The target was a putative quinol monooxygenase from the Klebsiella/Raoultella group.

Target sequence: MGMHVDLLVTLQPREDRVSELHESLLQLREASLAEPGCIDYRLGRAQSPCQKFYLSERWANEQALEKHEGMLHFIEGVQRIEACCLSVEIQKLVWSE

Starting antibody Fv, numbered sequentially along each chain: VH: EVKLLESGPGLVAPSESLSITCTISGFPIEDSSFSWIRQPPGKGLEWLGVIDQNGDEYFNSLFKSRLSITRDNSKSQVFLEMDSLQTDDTAMYYCAKSFMYGRLHYWGQGTSVTVSS VL: EIVMTQSPKFMSTSIGDRVNITCKATQNIRFRLTWYQQKPGQSPQALIFLAKIQVTGVPARFTGSGSGTDFTLTINNVKSEDLADYFCLQTYDDVITFGSGTKLEIK

This is the structural model for those sequences.
Amino acid sequence: MGMHVDLLVTLQPREDRVSELHESLLQLREASLAEPGCIDYRLGRAQSPCQKFYLSERWANEQALEKHEGMLHFIEGVQRIEACCLSVEIQKLVWSE
Amino acid sequence: EVKLLESGPGLVAPSESLSITCTISGFPIEDSSFSWIRQPPGKGLEWLGVIDQNGDEYFNSLFKSRLSITRDNSKSQVFLEMDSLQTDDTAMYYCAKSFMYGRLHYWGQGTSVTVSS
Amino acid sequence: EIVMTQSPKFMSTSIGDRVNITCKATQNIRFRLTWYQQKPGQSPQALIFLAKIQVTGVPARFTGSGSGTDFTLTINNVKSEDLADYFCLQTYDDVITFGSGTKLEIK
């Protein structure tokens, strides 16, 4: 049993691509949740006036995340995200429990 | 449109310090990481260091003792300070914005720094 | 620190040719590799990230492959505008490192 890998992704959409980004993230979430190694994959939007999106991901271990990064839905999703965003930041986390 | 523009002194005397400002426009910078890179004439790229959104810095070990990187989010600026310059510090200096998976996606045009008497 | 060994240092080729440029890492960096093109007098531009994913707007003739320690940039059907220096960059570690570069000349 390996240690979980927790990710927080912060996405700043291009002004004219907010809806396209949202749809792309929903599609990526659906496909990612179907992977056996995906424990959790949550999409959030900022409630304030800012246009930021967030992904909170939990993977069973590093091997599960590595497999995810080789999947077609990941590759296509990352390309769509790159086209829709001004900035994307990804952080590994340790959640306080 | 995202743009980065470096502004530096041009000419620096040996043993003095270098200060370069990177000014960013086109988006708010508070959630972004920025790197400094240099390129000596006719040579390859040398990554100097990065400042992340929390203000934490990471440096190339060869330069660590001489470098400081700071940021001012309210002015949309990132700063490079380098101490004790010598003639082999002559280079084009770039700032670059990180993108997902550490890619340096947006680059400034660079500012030339010559270290000479 | 992860060292990136890039080869060849210099390559001369003809329009229409297929060119391979390689980078080798001193440790497993998974897919955390980006390829850059730097045309004379310009800042570097990213071509390929995560070893194999094309940056938006980059011509399809640029492709990337490899994982772990061995990586290849392939330029199919070389064109005159491909005259440039090419660099790999590893982003696996917090301290990122460039390869030494490949100068591509077009005959």

All structures and mutation effects described here came from computer predictions, not measurements.

## Candidate 1: light-chain R30I/F49R

In the starting design, light-chain Arg30 formed a salt bridge with target Glu62 and touched Glu66, while light-chain Phe49 rested against target Val78 and Glu82. R30I/F49R was predicted to diminish binding sharply. No reliable pose emerged, so contacts could not explain the drop.

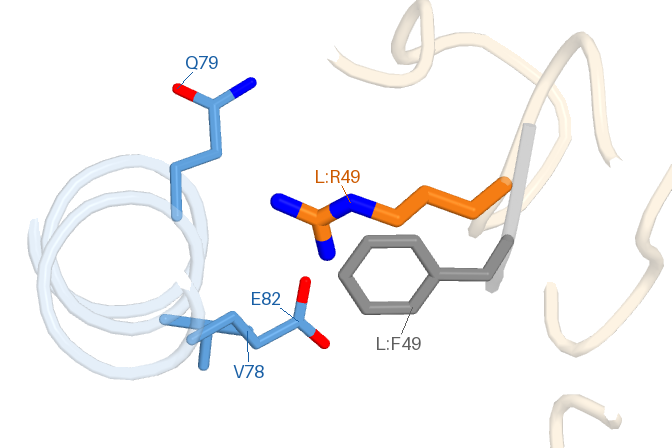
Light-chain F49R near target Val78, Gln79 and Glu82, with the old side chain gray, the new one orange and target residues blue. In every panel, a dashed line is a polar contact in that particular model; the text counts only contacts that most of the models share.

## Candidate 2: heavy-chain I29M/Q53Y/F99L, light-chain K52A

Heavy-chain Ile29 had no steady contact, Gln53 hydrogen-bonded to target Gln91, and Phe99 covered target Glu82 and Cys85 through Val88. Light-chain Lys52 touched target Ile75. The candidate scored far below the start. Tyr53 kept the hydrogen bond, but Leu99 covered less, Ala52 lost Ile75, and light-chain Thr56 lost its hydrogen bonds to Glu82. Any of these losses could have contributed.

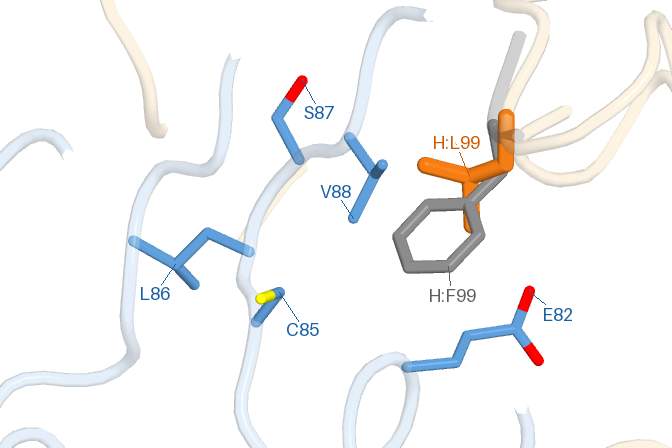
Heavy-chain F99L beside target Glu82 and Cys85 through Val88.

## Candidate 3: heavy-chain M100R/Y106L

Heavy-chain Met100 sat among target Val78, Ile81, Glu82 and Val88, pairing backbones with Val88. Heavy-chain Tyr106 grazed target Arg14, Cys85 and Leu86. Predicted affinity was much lower after these mutations, and the binder could not be placed confidently. A charge in that largely hydrophobic pocket was a plausible cause.

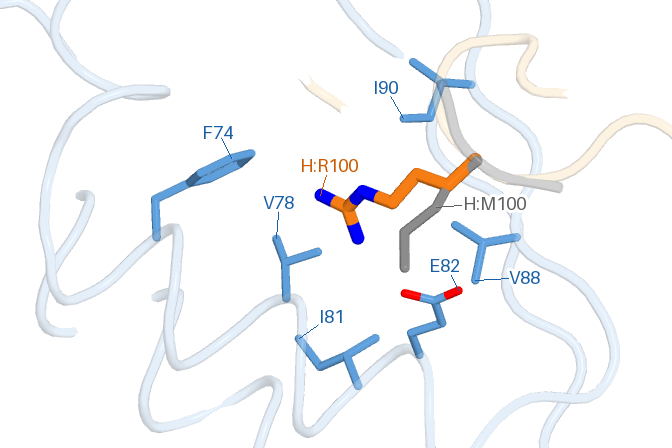
Heavy-chain M100R among target Val78, Ile81, Glu82 and Val88.

## Candidate 4: light-chain K52D/I53V

Light-chain Lys52 and Ile53 both leaned on target Ile75, with Ile53 also reaching Val78 and Gln79 along the helix. The pair was predicted to be very harmful. Asp52 only brushed Ile75, Val53 lost Val78, and light-chain Thr56 again lost its bonds to target Glu82. Shorter side chains may have seated this loop less well.

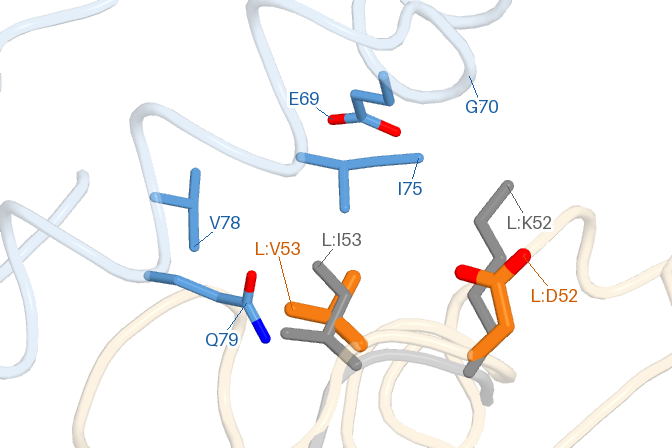
Light-chain K52D/I53V against target Ile75, Val78 and Gln79.

## Candidate 5: heavy-chain F27I/Q53E/Y101W, light-chain I53T

Heavy-chain Phe27 grazed target Gln12, Gln53 bonded to target Gln91, and Tyr101 lay on target Phe74, Val78 and Ile90. Light-chain Ile53 lined the target helix. This set scored below the start. The new heavy-chain residues kept or added contacts, but Thr53 held only target Gln79, suggesting a cost from lost hydrophobic packing.

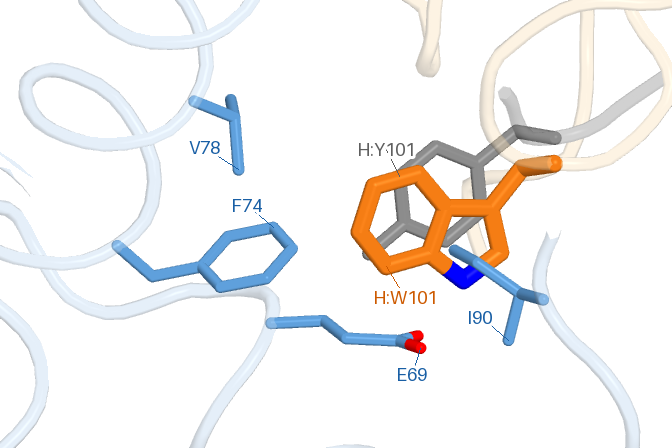
Heavy-chain Y101W near target Phe74, Val78 and Ile90.

## Candidate 6: heavy-chain N54K/F99Y/Y101R, light-chain R32F

Heavy-chain Asn54 brushed target Gln91, while Phe99 and Tyr101 each spanned the target's helix and strand. Light-chain Arg32 formed a salt bridge with target Glu69. Predicted binding fell steeply, with no dependable pose. Arg101 may have suited its hydrophobic patch poorly, though the four effects could not be separated.

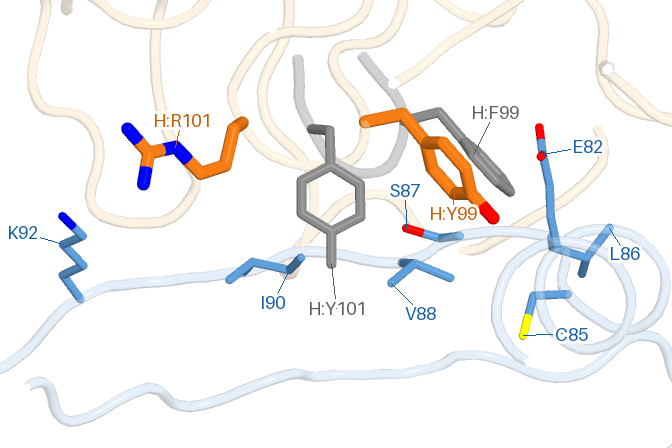
Heavy-chain F99Y/Y101R near target Glu82, Val88 and Ile90.

## Candidate 7: light-chain R30I/R32K

Light-chain Arg30 and Arg32 paired with target Glu62 and Glu69, respectively. Replacing them was predicted to be harmful. Lys32 preserved its salt bridge, whereas Ile30 only touched target Glu66. Losing a positive charge beside this acidic helix was the likelier problem.

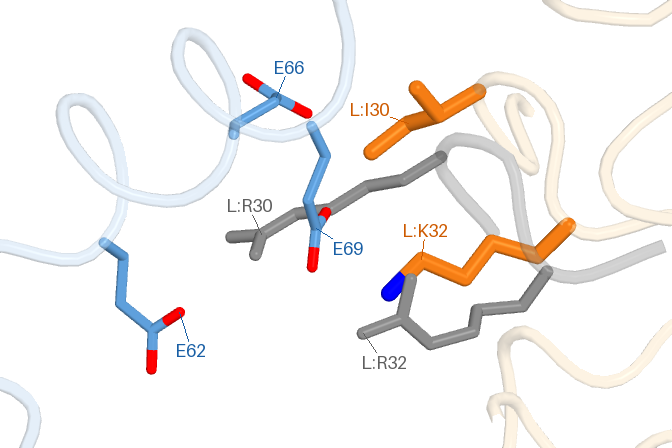
Light-chain R30I/R32K facing target Glu62, Glu66 and Glu69.

## Candidate 8: light-chain Q54K/T56V

Light-chain Gln54 skimmed target Gln79 and Glu82, and light-chain Thr56 bonded to Glu82 through both backbone and side chain. The candidate's predicted affinity was lower. Val56 kept the backbone bond and packed against target Glu82 and Ala83, which apparently did not make up for threonine's missing hydroxyl.

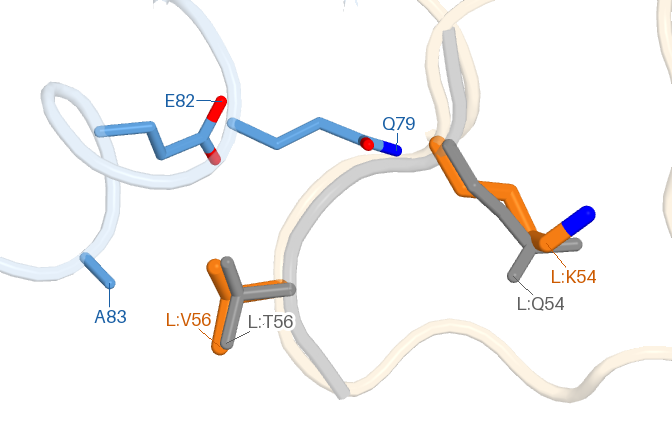
Light-chain Q54K/T56V beside target Gln79, Glu82 and Ala83.

## Candidate 9: heavy-chain D31Y/M100Y

Heavy-chain Asp31 formed a salt bridge with target Lys52, and heavy-chain Met100 occupied the pocket between helix and strand. The pair scored far below the start, which remained the running best. Tyr31 replaced the salt bridge with packing. Tyr100 reached target Ile90 but lost the backbone bond to Val88, perhaps because its ring was too bulky.

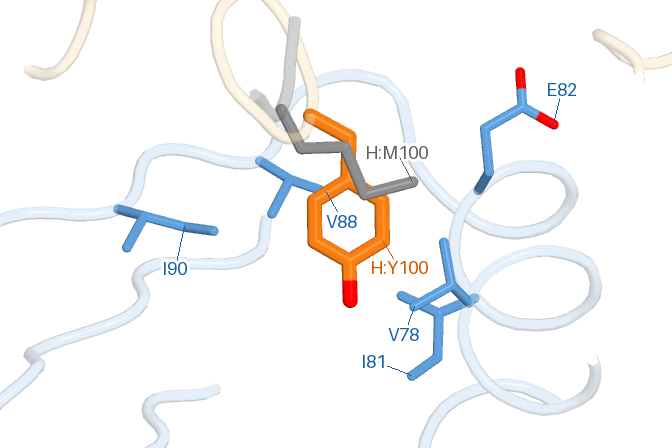
Heavy-chain M100Y among target Val78, Ile81, Val88 and Ile90.

## Candidate 10: heavy-chain Q53F/R103Y

Heavy-chain Gln53 hydrogen-bonded to target Gln91, and Arg103 made a salt bridge with target Glu82. Q53F/R103Y was predicted to boost binding and became the running best. Phe53 packed against Gln91, while Tyr103 hardly reached Glu82. A ring may have suited the strand's surface, but with two polar interactions gone, the contacts did not clearly explain the gain.

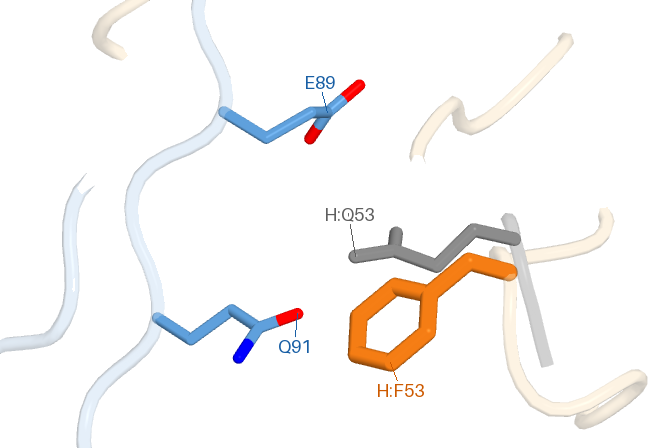
Heavy-chain Q53F beside target Glu89 and Gln91.

## Candidate 11: heavy-chain S32A, light-chain L50I

Heavy-chain Ser32 grazed target Ser87 and Glu89, and light-chain Leu50 rested on target Phe74. The mutations were predicted to be harmless, but offered no clear gain and were not kept. Both new residues made the same contacts as before, as might be expected of conservative swaps.

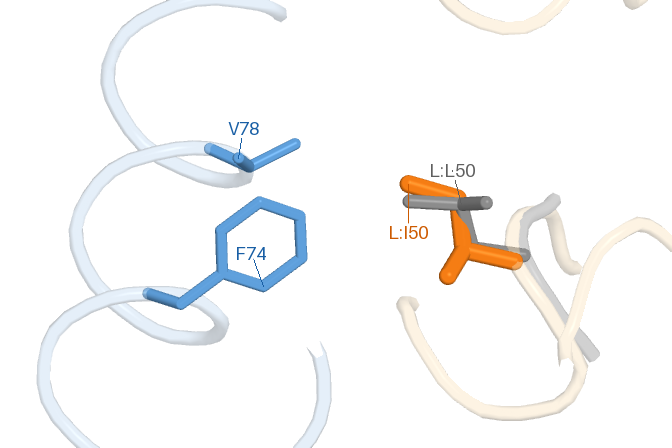
Light-chain L50I near target Phe74 and Val78.

## Candidate 12: heavy-chain H105K, light-chain F31R

Heavy-chain His105 lightly touched target Glu82, and light-chain Phe31 had no steady partner. This candidate scored above the running best and replaced it. Lys105 gained a salt bridge with Glu82 and a hydrogen bond to its backbone, despite lying near target Arg14. Heavy-chain Tyr103 also bonded to Glu82, and light-chain Arg31 brushed target Glu66, Glu69 and Gly70. Either new charge could have complemented the acidic surface.

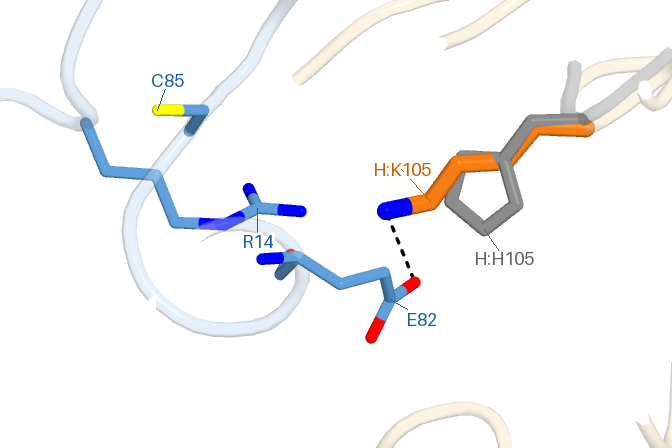
Heavy-chain H105K near target Arg14, Glu82 and Cys85.

## Candidate 13: heavy-chain M100V, light-chain K52I

Heavy-chain Met100 still filled its pocket, and light-chain Lys52 lay on target Ile75. Predicted affinity was about unchanged, so the running best stayed. Ile52 kept the Ile75 contact. Val100 touched only target Glu82 and Val88, without the backbone bond, suggesting that the pocket tolerated a smaller hydrophobic residue.

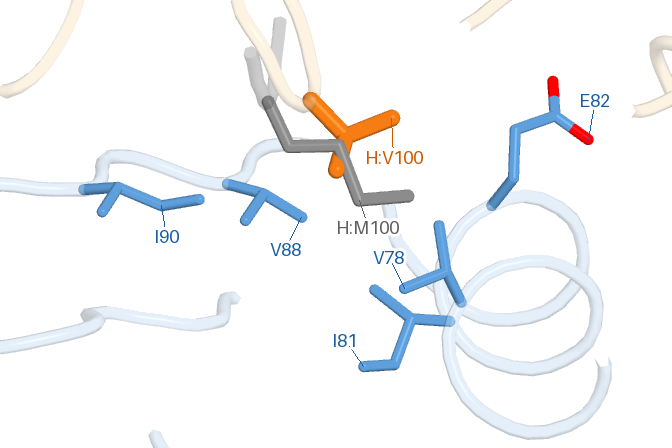
Heavy-chain M100V among target Val78, Ile81, Glu82 and Val88.

## Candidate 14: heavy-chain S32N/F99L, light-chain R32Y/I96Q

Heavy-chain Ser32 skimmed the target strand, and Phe99 covered target Glu82, Cys85, Ser87 and Val88. Light-chain Arg32 paired with target Glu69, while light-chain Ile96 had no steady contact. The set was predicted to be helpful and became the running best.

Asn32 hydrogen-bonded to Ser87, Leu99 paired backbones with Val88 in place of heavy-chain Met100, and Tyr32 bonded to and packed against Glu69. Gln96 stayed off the interface. Heavy-chain Phe27 and Ser33 also gained strand contacts, so a closer fit there may have outweighed the lost salt bridge to target Lys52. F99L had also appeared in candidate 2, leaving its own effect unresolved.

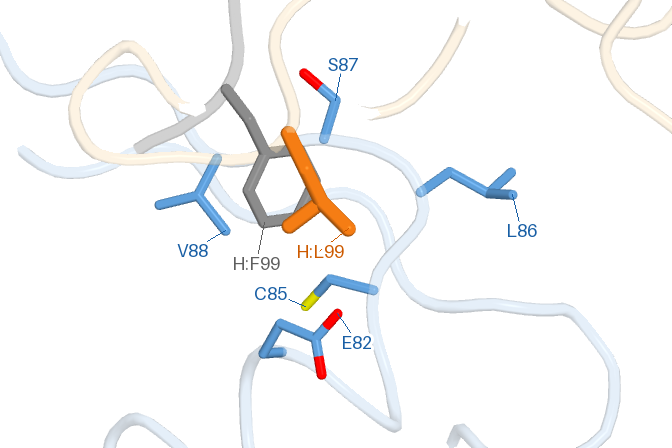
Heavy-chain F99L alongside target Glu82, Ser87 and Val88.

## Candidate 15: heavy-chain L99E/M100N

Heavy-chain Leu99 touched target Glu82 and bonded to Val88, while heavy-chain Met100 contacted both and target Val78. The mutations were predicted to diminish binding and were dropped. Both new residues hydrogen-bonded to Val88's backbone but lost their helix contacts, suggesting that polar side chains were poor substitutes for hydrophobic packing here.

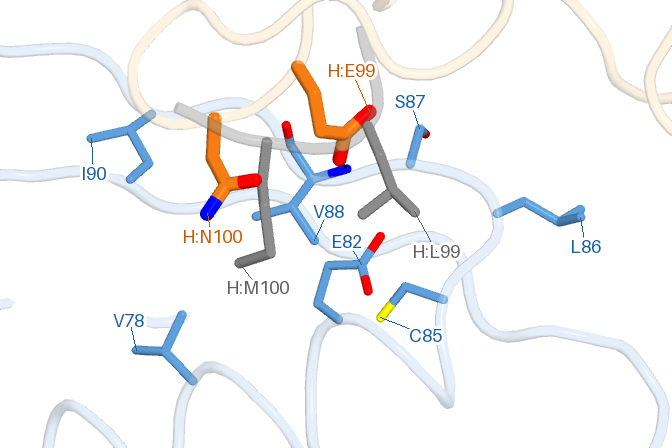
Heavy-chain L99E/M100N near target Val78, Glu82, Ser87 and Val88.

## The final design

Candidate 14 was the overall best and scored far above the start. It carried heavy-chain S32N/Q53F/F99L/R103Y/H105K and light-chain F31R/R32Y/I96Q.

Final sequence: VH: EVKLLESGPGLVAPSESLSITCTISGFPIEDNSFSWIRQPPGKGLEWLGVIDFNGDEYFNSLFKSRLSITRDNSKSQVFLEMDSLQTDDTAMYYCAKSLMYGYLKYWGQGTSVTVSS VL: EIVMTQSPKFMSTSIGDRVNITCKATQNIRRYLTWYQQKPGQSPQALIFLAKIQVTGVPARFTGSGSGTDFTLTINNVKSEDLADYFCLQTYDDVQTFGSGTKLEIK

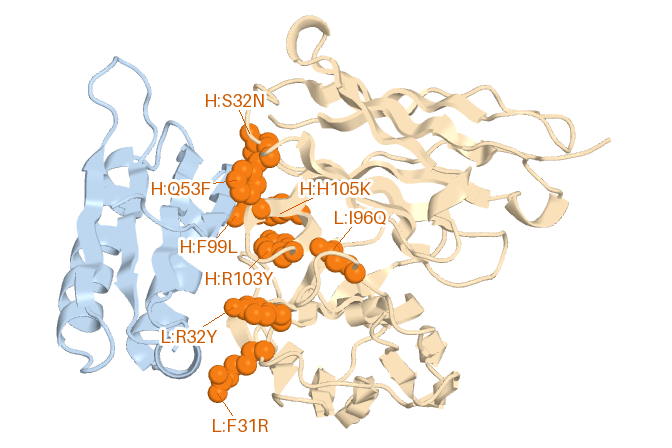
The final complex, with the target pale blue, the binder pale orange and side chains that differ from the start as orange spheres.

## What this target wants

Mutations always came in groups, so preferences at single positions remain inferences. Between the target's helix and strand, the predictions favored hydrophobic heavy-chain residues: leucine or phenylalanine at 99, methionine or valine at 100, and tyrosine at 101. Along target Ser87 to Gln91, they favored hydrogen bonds from heavy-chain Asn32, Ser33 and Lys97, plus packing from Phe53.

On the light chain, they favored Phe49, leucine or isoleucine at 50, and Ile53 against the target's Phe74 to Glu82 stretch. Light-chain Arg30, Arg31 and Tyr32 suited the acidic patch from target Glu62 to Glu69. Target Glu82 was best served by hydroxyls from light-chain Thr56 and heavy-chain Tyr103. Heavy-chain Lys105 was kept too, though its salt bridge was absent from the final model.

The predictions argued against polar, charged or bulky aromatic residues at heavy-chain 100, arginine at heavy-chain 101 or light-chain 49, smaller residues at light-chain 53, and removing the charge of light-chain Arg30 or the hydroxyl of light-chain Thr56.